Designing a nanobody against an antibiotic biosynthesis monooxygenase

The starting design is a 119-residue nanobody that lays its CDR3 loop along a strand of its target, an antibiotic biosynthesis monooxygenase from Pseudomonadota. Every structure and binding outcome here is computed, and none is measured.

Target sequence: MSRVAVPEDCVVVAFVSQRADEDPAYERMARRMLELAQEQPGFLAVESVRGADGLGITLSYWVDQASAAAWGTHPEHREAQRLGHERWYRWHDIRVMRLLSSRSGAGVTPPEPPPGPA

Starting nanobody: EVQLLESGGGEVQPGGSLRLSCAASGFTVSSSALSWYRQAPGKQREWVSHISSGGNTNYAESVKGRFTISRDNAKNTLYLQMSSLRAEDTAVYYCARPKSESGRSGLVWGQGTLVTVKP

The two are predicted to dock like this:
Amino acid sequence: MSRVAVPEDCVVVAFVSQRADEDPAYERMARRMLELAQEQPGFLAVESVRGADGLGITLSYWVDQASAAAWGTHPEHREAQRLGHERWYRWHDIRVMRLLSSRSGAGVTPPEPPPGPA
Amino acid sequence: EVQLLESGGGEVQPGGSLRLSCAASGFTVSSSALSWYRQAPGKQREWVSHISSGGNTNYAESVKGRFTISRDNAKNTLYLQMSSLRAEDTAVYYCARPKSESGRSGLVWGQGTLVTVKP
Repeated sequence: MSRVAVPEDCVVVAFVSQRADEDPAYERMARRMLELAQEQPGFLAVESVRGADGLGITLSYWVDQASAAAWGTHPEHREAQRLGHERWYRWHDIRVMRLLSSRSGAGVTPPEPPPGPA
Repeated sequence: EVQLLESGGGEVQPGGSLRLSCAASGFTVSSSALSWYRQAPGKQREWVSHISSGGNTNYAESVKGRFTISRDNAKNTLYLQMSSLRAEDTAVYYCARPKSESGRSGLVWGQGTLVTVKP
């Protein structure tokens, strides 16, 4: 899995959320939002995960605050945000940050799973 | 493998013109959003222009009216036509393309081409 490389001093938007119930419409909208974000002026990167307990974290990376703000007000993104508030999230937090530094390293091979219980 | 190779940089006098090229391999330029960025010495990399996969173009305010982004599908090449160049346009110019994998998307960069606008 390739690393996400972004320049220092870029703007990072952290979206932390707790999903309520499973909904296939959410998965379609979330995929659409990732695809649409990479079409936006000033886009650098996005990383998104959601745990089995419904806690999700999306980090998006933008060249500057104006680009991040334009994405935040994009009409399709605004609609996704409204549906999230009304239907998909029990809560969410948005944090806007500036990347001060970045460092990368090599990974390790995951250990073998232990044998099952007797 | 996705690769991007910029060319066409050089020295130019103020008011001059230059066309940058970005030769793509490993994907078709019409199937992806493509962007130009630039970085002057000691400054952060900044977005210059963008062409969406559908062909819609956008420009940073500082270059609007002077720069034109385009692509040639037959040559699989992205272009940046620069005119009315100014000293502040001096920078290394990079083309970039998104690459997605498993919940992540980032930019693949070319190596850059230097544009110097002489005082």

Numbering is sequential along each chain, not an antibody scheme, and residues are the nanobody's unless marked as the target's. In CDR3, G103, S105 and L107 pair backbone to backbone with target S48, V46 and L44. Framework residues Y37 and W47 cover the target loop around P41 and G42, while the CDRs meet helical target residues Q38 and E39.

1. P98 rests against target Q38, and S105 hydrogen-bonds to that same glutamine. Does P98L+S105A raise predicted binding? It doesn't; it lowers it sharply, leaving no reliable pose. Alanine lacks serine's hydroxyl, a plausible cost, though the two changes are not separated.

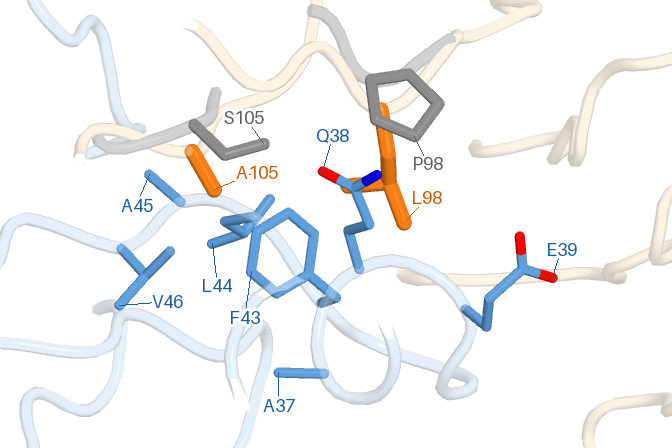
P98L+S105A overlaid on the earlier pose, with old side chains gray, new ones orange and target residues, including Q38 and V46, blue. Dashes in these pictures mark polar contacts in a single prediction; the description keeps to bonds found in a majority of the models.

2. E101 contacts target M1 and S2, while S105 and L107 pair with the target strand. If we introduce E101G+S105A+L107P, does predicted binding go down? Yes, it drops steeply, and the nanobody's placement becomes uncertain. Proline has no backbone NH and may disrupt pairing with target L44.

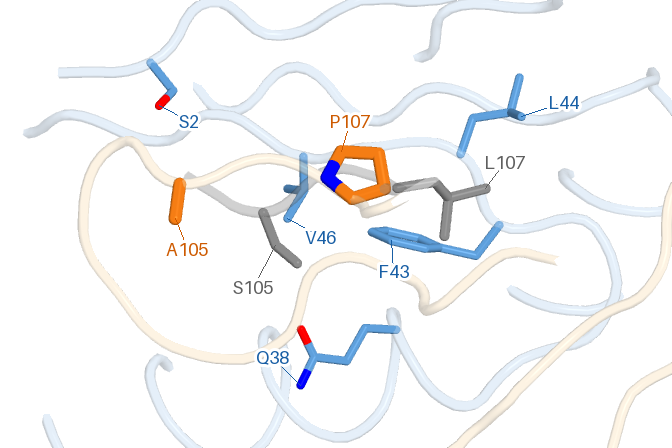
L107P and S105A overlaid on the earlier pose near target L44 and V46.

3. G103 and S105 bond to the backbones of target S48 and V46. Where does G103D+S105A stand relative to the best design so far? Behind it in predicted binding, without a dependable pose. The missing hydroxyl may matter, as may placing an acid near target E47.

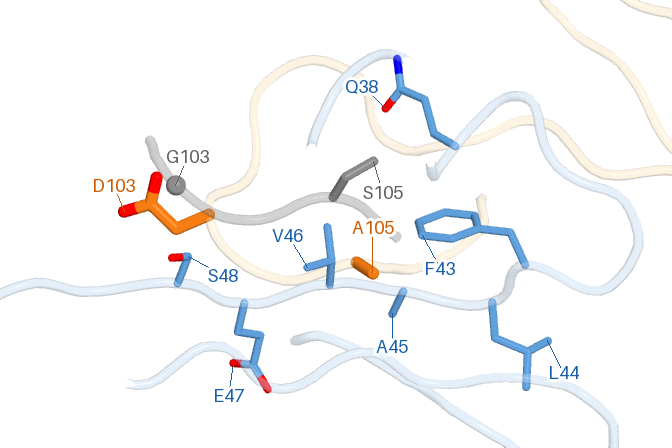
G103D+S105A overlaid on the earlier pose along target V46, E47 and S48.

4. R104 forms a salt bridge with target E47, and S105 bonds to target Q38. What is the expected effect of R104Y+S105T? It is expected to diminish binding greatly. No trustworthy arrangement emerges, but tyrosine removes a positive charge, and threonine's extra methyl could crowd the paired strands.

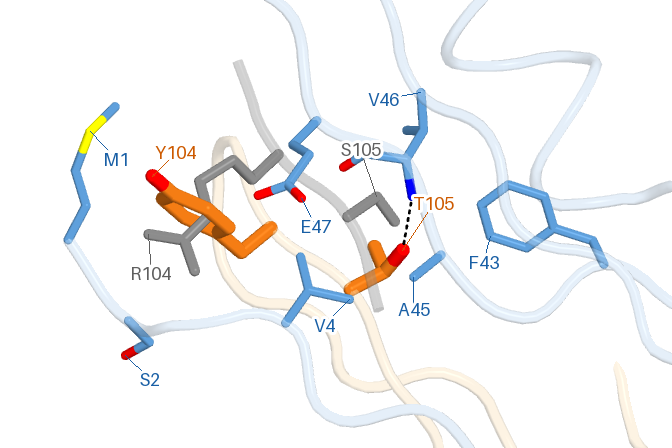
R104Y+S105T beside target V4, V46 and E47.

5. A33 in CDR1 touches target E39, and S100 in CDR3 hydrogen-bonds to target Q38. Which direction does modelled affinity move with A33G+S100D? Far downward, with no settled pose. Glycine gives up a contacting methyl, and aspartate may be unwelcome near the acidic target E39.

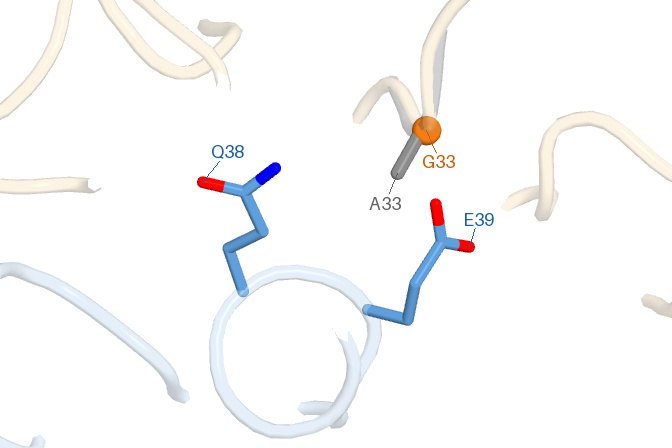
A33G overlaid on the earlier pose by target Q38 and E39.

6. N58 in CDR2 lies against target P41, and L107 against target L44. Does N58I+L107F raise computed binding? It doesn't; it lowers it greatly, and the complex cannot be placed with confidence. Both replacements are hydrophobic, but their shapes may not fit these surfaces.

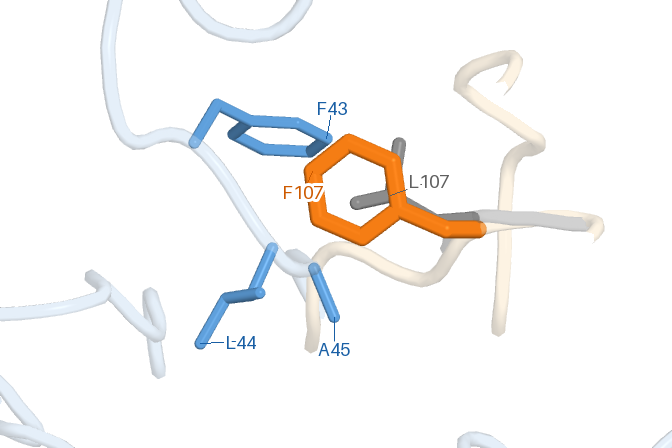
L107F overlaid on the earlier pose near target F43 and L44.

7. In CDR2, S52 grazes target E39 and S53 hydrogen-bonds to it. If we introduce S52D+S53G, does predicted binding go down? Yes, a long way, and no clear pose remains. Removing a hydroxyl while adding negative charge probably makes a poor setting for the target's glutamate.

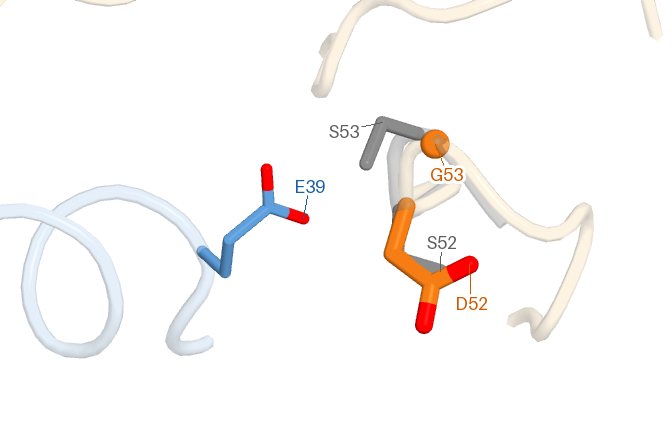
S52D+S53G overlaid on the earlier pose beside target E39.

8. G103 pairs with target S48, while G106 only brushes target L44 and A45. Where does G103N+G106Y stand against the best design so far? Far ahead in predicted binding, and both changes carry forward. N103 keeps the backbone bond and adds packing against target S48; Y106 covers target A45 and hydrogen-bonds to target S2. Replacing the glycines probably fills empty space and may steady the loop.

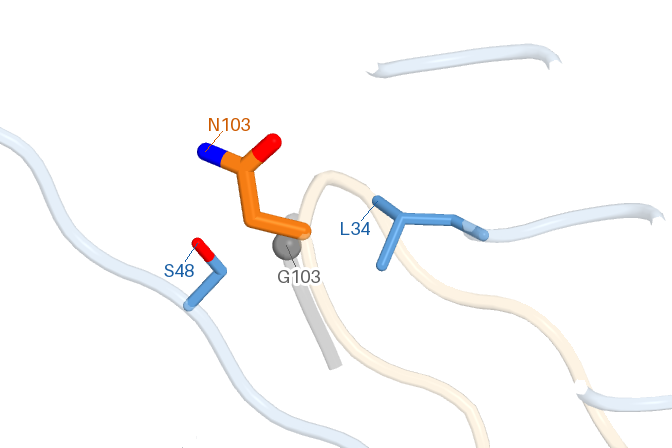
G103N with target L34 and S48.

9. H50 in CDR2 bonds to the backbone of target E39, and N58 touches target P41. What is the expected effect of H50K+N58Y? It is expected to diminish binding. K50 still touches target E39 and P41 but loses the hydrogen bond, a possible cause, while Y58 finds no lasting contact.

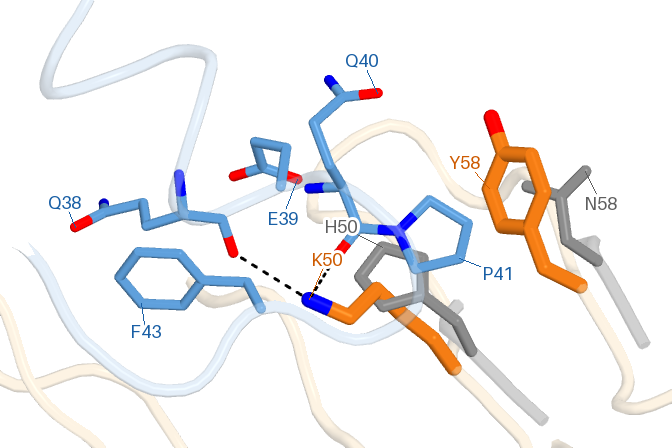
H50K+N58Y near target E39, Q40 and P41.

10. S100 bonds to target Q38, while R104 reaches target M1, S2 and E47. Which direction does predicted affinity move with S100T+R104H? Sharply downward. T100 keeps its hydrogen bond, but H104 merely rests against target E47. The loss of arginine's reach and charge is the likelier explanation.

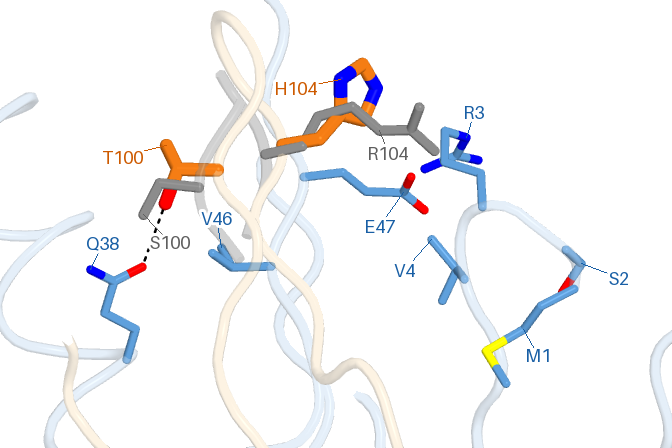
S100T+R104H with target S2, Q38 and E47.

11. S52 skims target E39, and S105 bonds to target Q38 and V46. Does S52D+S105D raise modelled binding? It doesn't; it lowers it severely. D52 brings like charge close to target E39, and D105 keeps its backbone pairing but loses the bond to target Q38. Either could account for the drop.

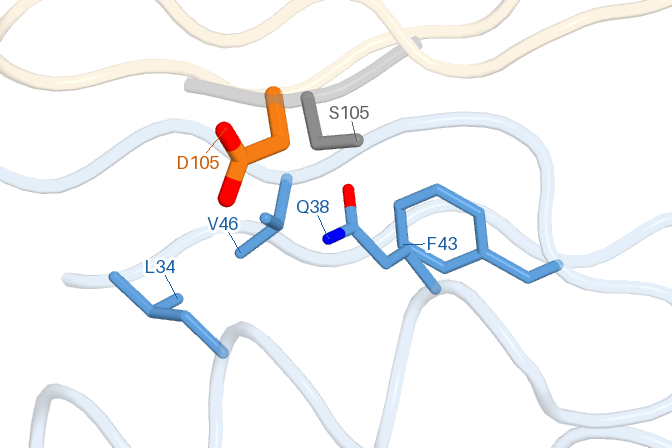
S105D among target L34, Q38, F43 and V46.

12. E101 now only brushes target M1 and S2, while L107 sits against target L44. If we introduce E101Q+L107F, does computed binding go down? Yes, it drops heavily. Q101 touches target M1 and F107 adds target F43, yet H50 and N58 lose target P41. The larger ring may shift how the nanobody sits.

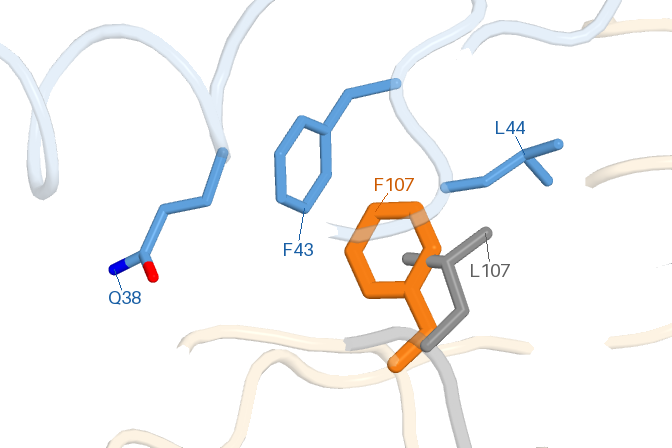
L107F beside target Q38, F43 and L44.

13. A33 touches target E39, and N58 touches target P41. Where does A33S+N58K stand relative to the best design so far? Ahead in predicted binding, so both changes stay. S33 hydrogen-bonds to target E39, and H50 gains a bond to it as S53 loses its backbone one. K58 has no stable contact. Better polar pairing around the glutamate may explain the gain, though lysine's charge could contribute.

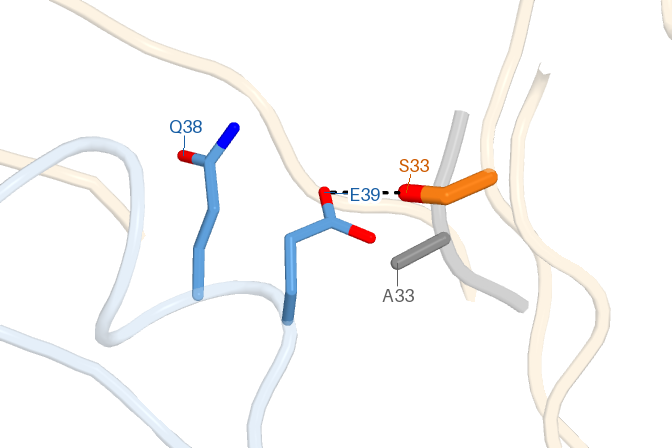
A33S next to target Q38 and E39.

14. S100 and S105 both hydrogen-bond to target Q38. What is the expected effect of S100I+S105L? It is expected to weaken binding greatly, and no credible pose results. These larger, greasy side chains cannot bond to the glutamine's amide and may crowd it.

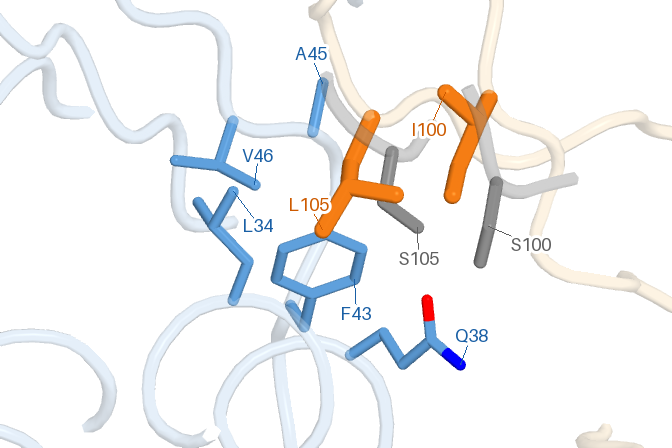
S100I+S105L overlaid on the earlier pose near target L34, Q38 and V46.

15. P98 leans on target Q38, and N103 pairs with target S48. Which direction does predicted affinity move with P98V+N103G? Essentially nowhere, and the changes are not kept. Both contacts survive, suggesting that position 103 works mainly through its backbone and that Y106 mattered more in round 8. R104 loses its salt bridge, perhaps offset by new bonds from K58 and W109 to the target backbone.

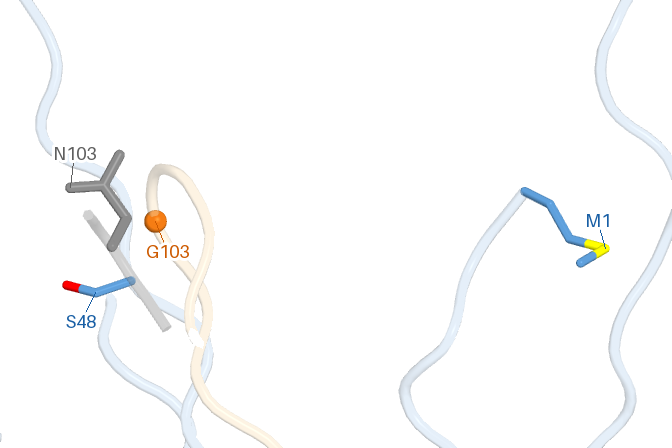
N103G with target M1 and S48.

16. R104 engages target S2 and E47, while L107 lies against target F43 and L44. Does R104I+L107Y raise predicted binding? It doesn't; it falls a long way. I104 touches target M1 and E47 without arginine's polar bonds. Y107 gains a bond to the backbone of target Q38, but W47 loses target G42. Lost polar contacts and an oversized ring may both count.

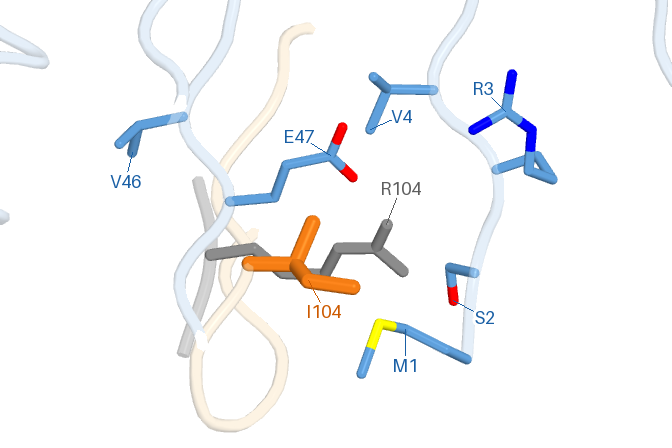
R104I near target M1, S2 and E47.

17. R104 bridges to target E47, and Y106 covers target V4 and A45. If we introduce R104H+Y106V, does modelled binding go down? Yes, steeply, leaving the pose unresolved. The shorter side chains probably struggle to span the target's strand and its N-terminal segment.

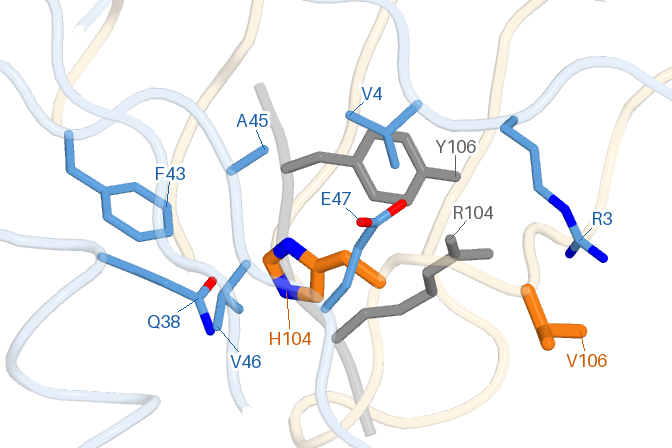
R104H+Y106V beside target V4, A45 and E47.

18. G54 and N56 in CDR2 make no consistent target contact, while P98 touches target Q38. Where does G54P+N56T+P98L stand against the best design so far? Ahead in predicted binding, and all three changes are kept. P54 and T56 remain without steady contacts, but L98 reaches target Q38 and F43. Framework Q44 and R45 gain contacts with target D64 and V63 respectively, while S100 loses its bond to target Q38. Leucine's added packing is a plausible cause, though CDR2 reshaping may help. This also points to S105A as the likelier problem in round 1.

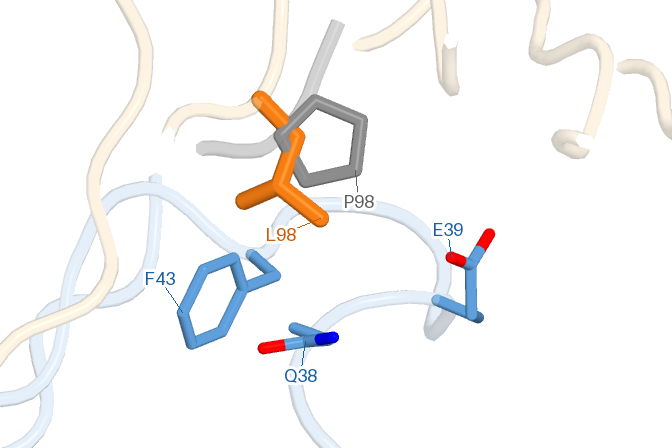
P98L beside target Q38, E39 and F43.

The best design overall comes from round 18 and carries A33S+G54P+N56T+N58K+P98L+G103N+G106Y. It is predicted to bind far better than the start, with a confidently modelled interface.

Final nanobody: EVQLLESGGGEVQPGGSLRLSCAASGFTVSSSSLSWYRQAPGKQREWVSHISSPGTTKYAESVKGRFTISRDNAKNTLYLQMSSLRAEDTAVYYCARLKSESNRSYLVWGQGTLVTVKP

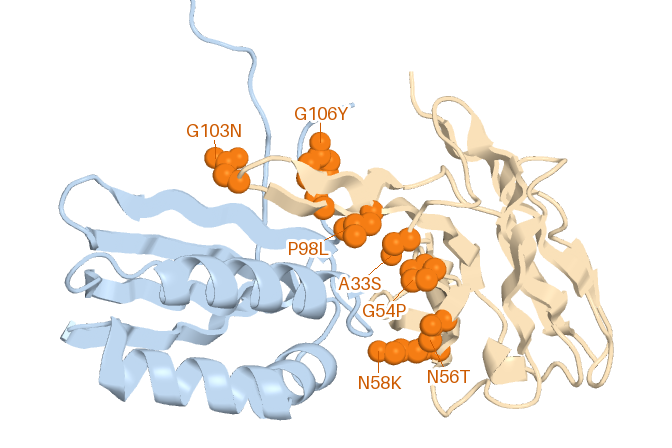
The whole final complex, with the target pale blue, the nanobody pale orange and side chains that differ from the start as orange spheres.

The predictions favor a CDR3 that pairs its backbone with target S48, V46 and L44 through positions 103, 105 and 107. Position 103 accepts glycine or asparagine. The favored side chains alongside it are a long, positive arginine at 104 for target E47, a small serine at 105 for target Q38, an aromatic tyrosine at 106 over target V4 and A45, and leucines at 98 and 107 against target F43 and L44. Around this core, framework Y37, Q44, R45, W47 and W109 cover the target's loops, while hydrogen-bond donors such as H50, and possibly S33, suit target E39.

The predictions disfavor replacing R104 or S105, putting proline or an aromatic ring at 107, and bringing acids near target E39. Because every change comes with at least one other, these preferences are inferences from recurring patterns.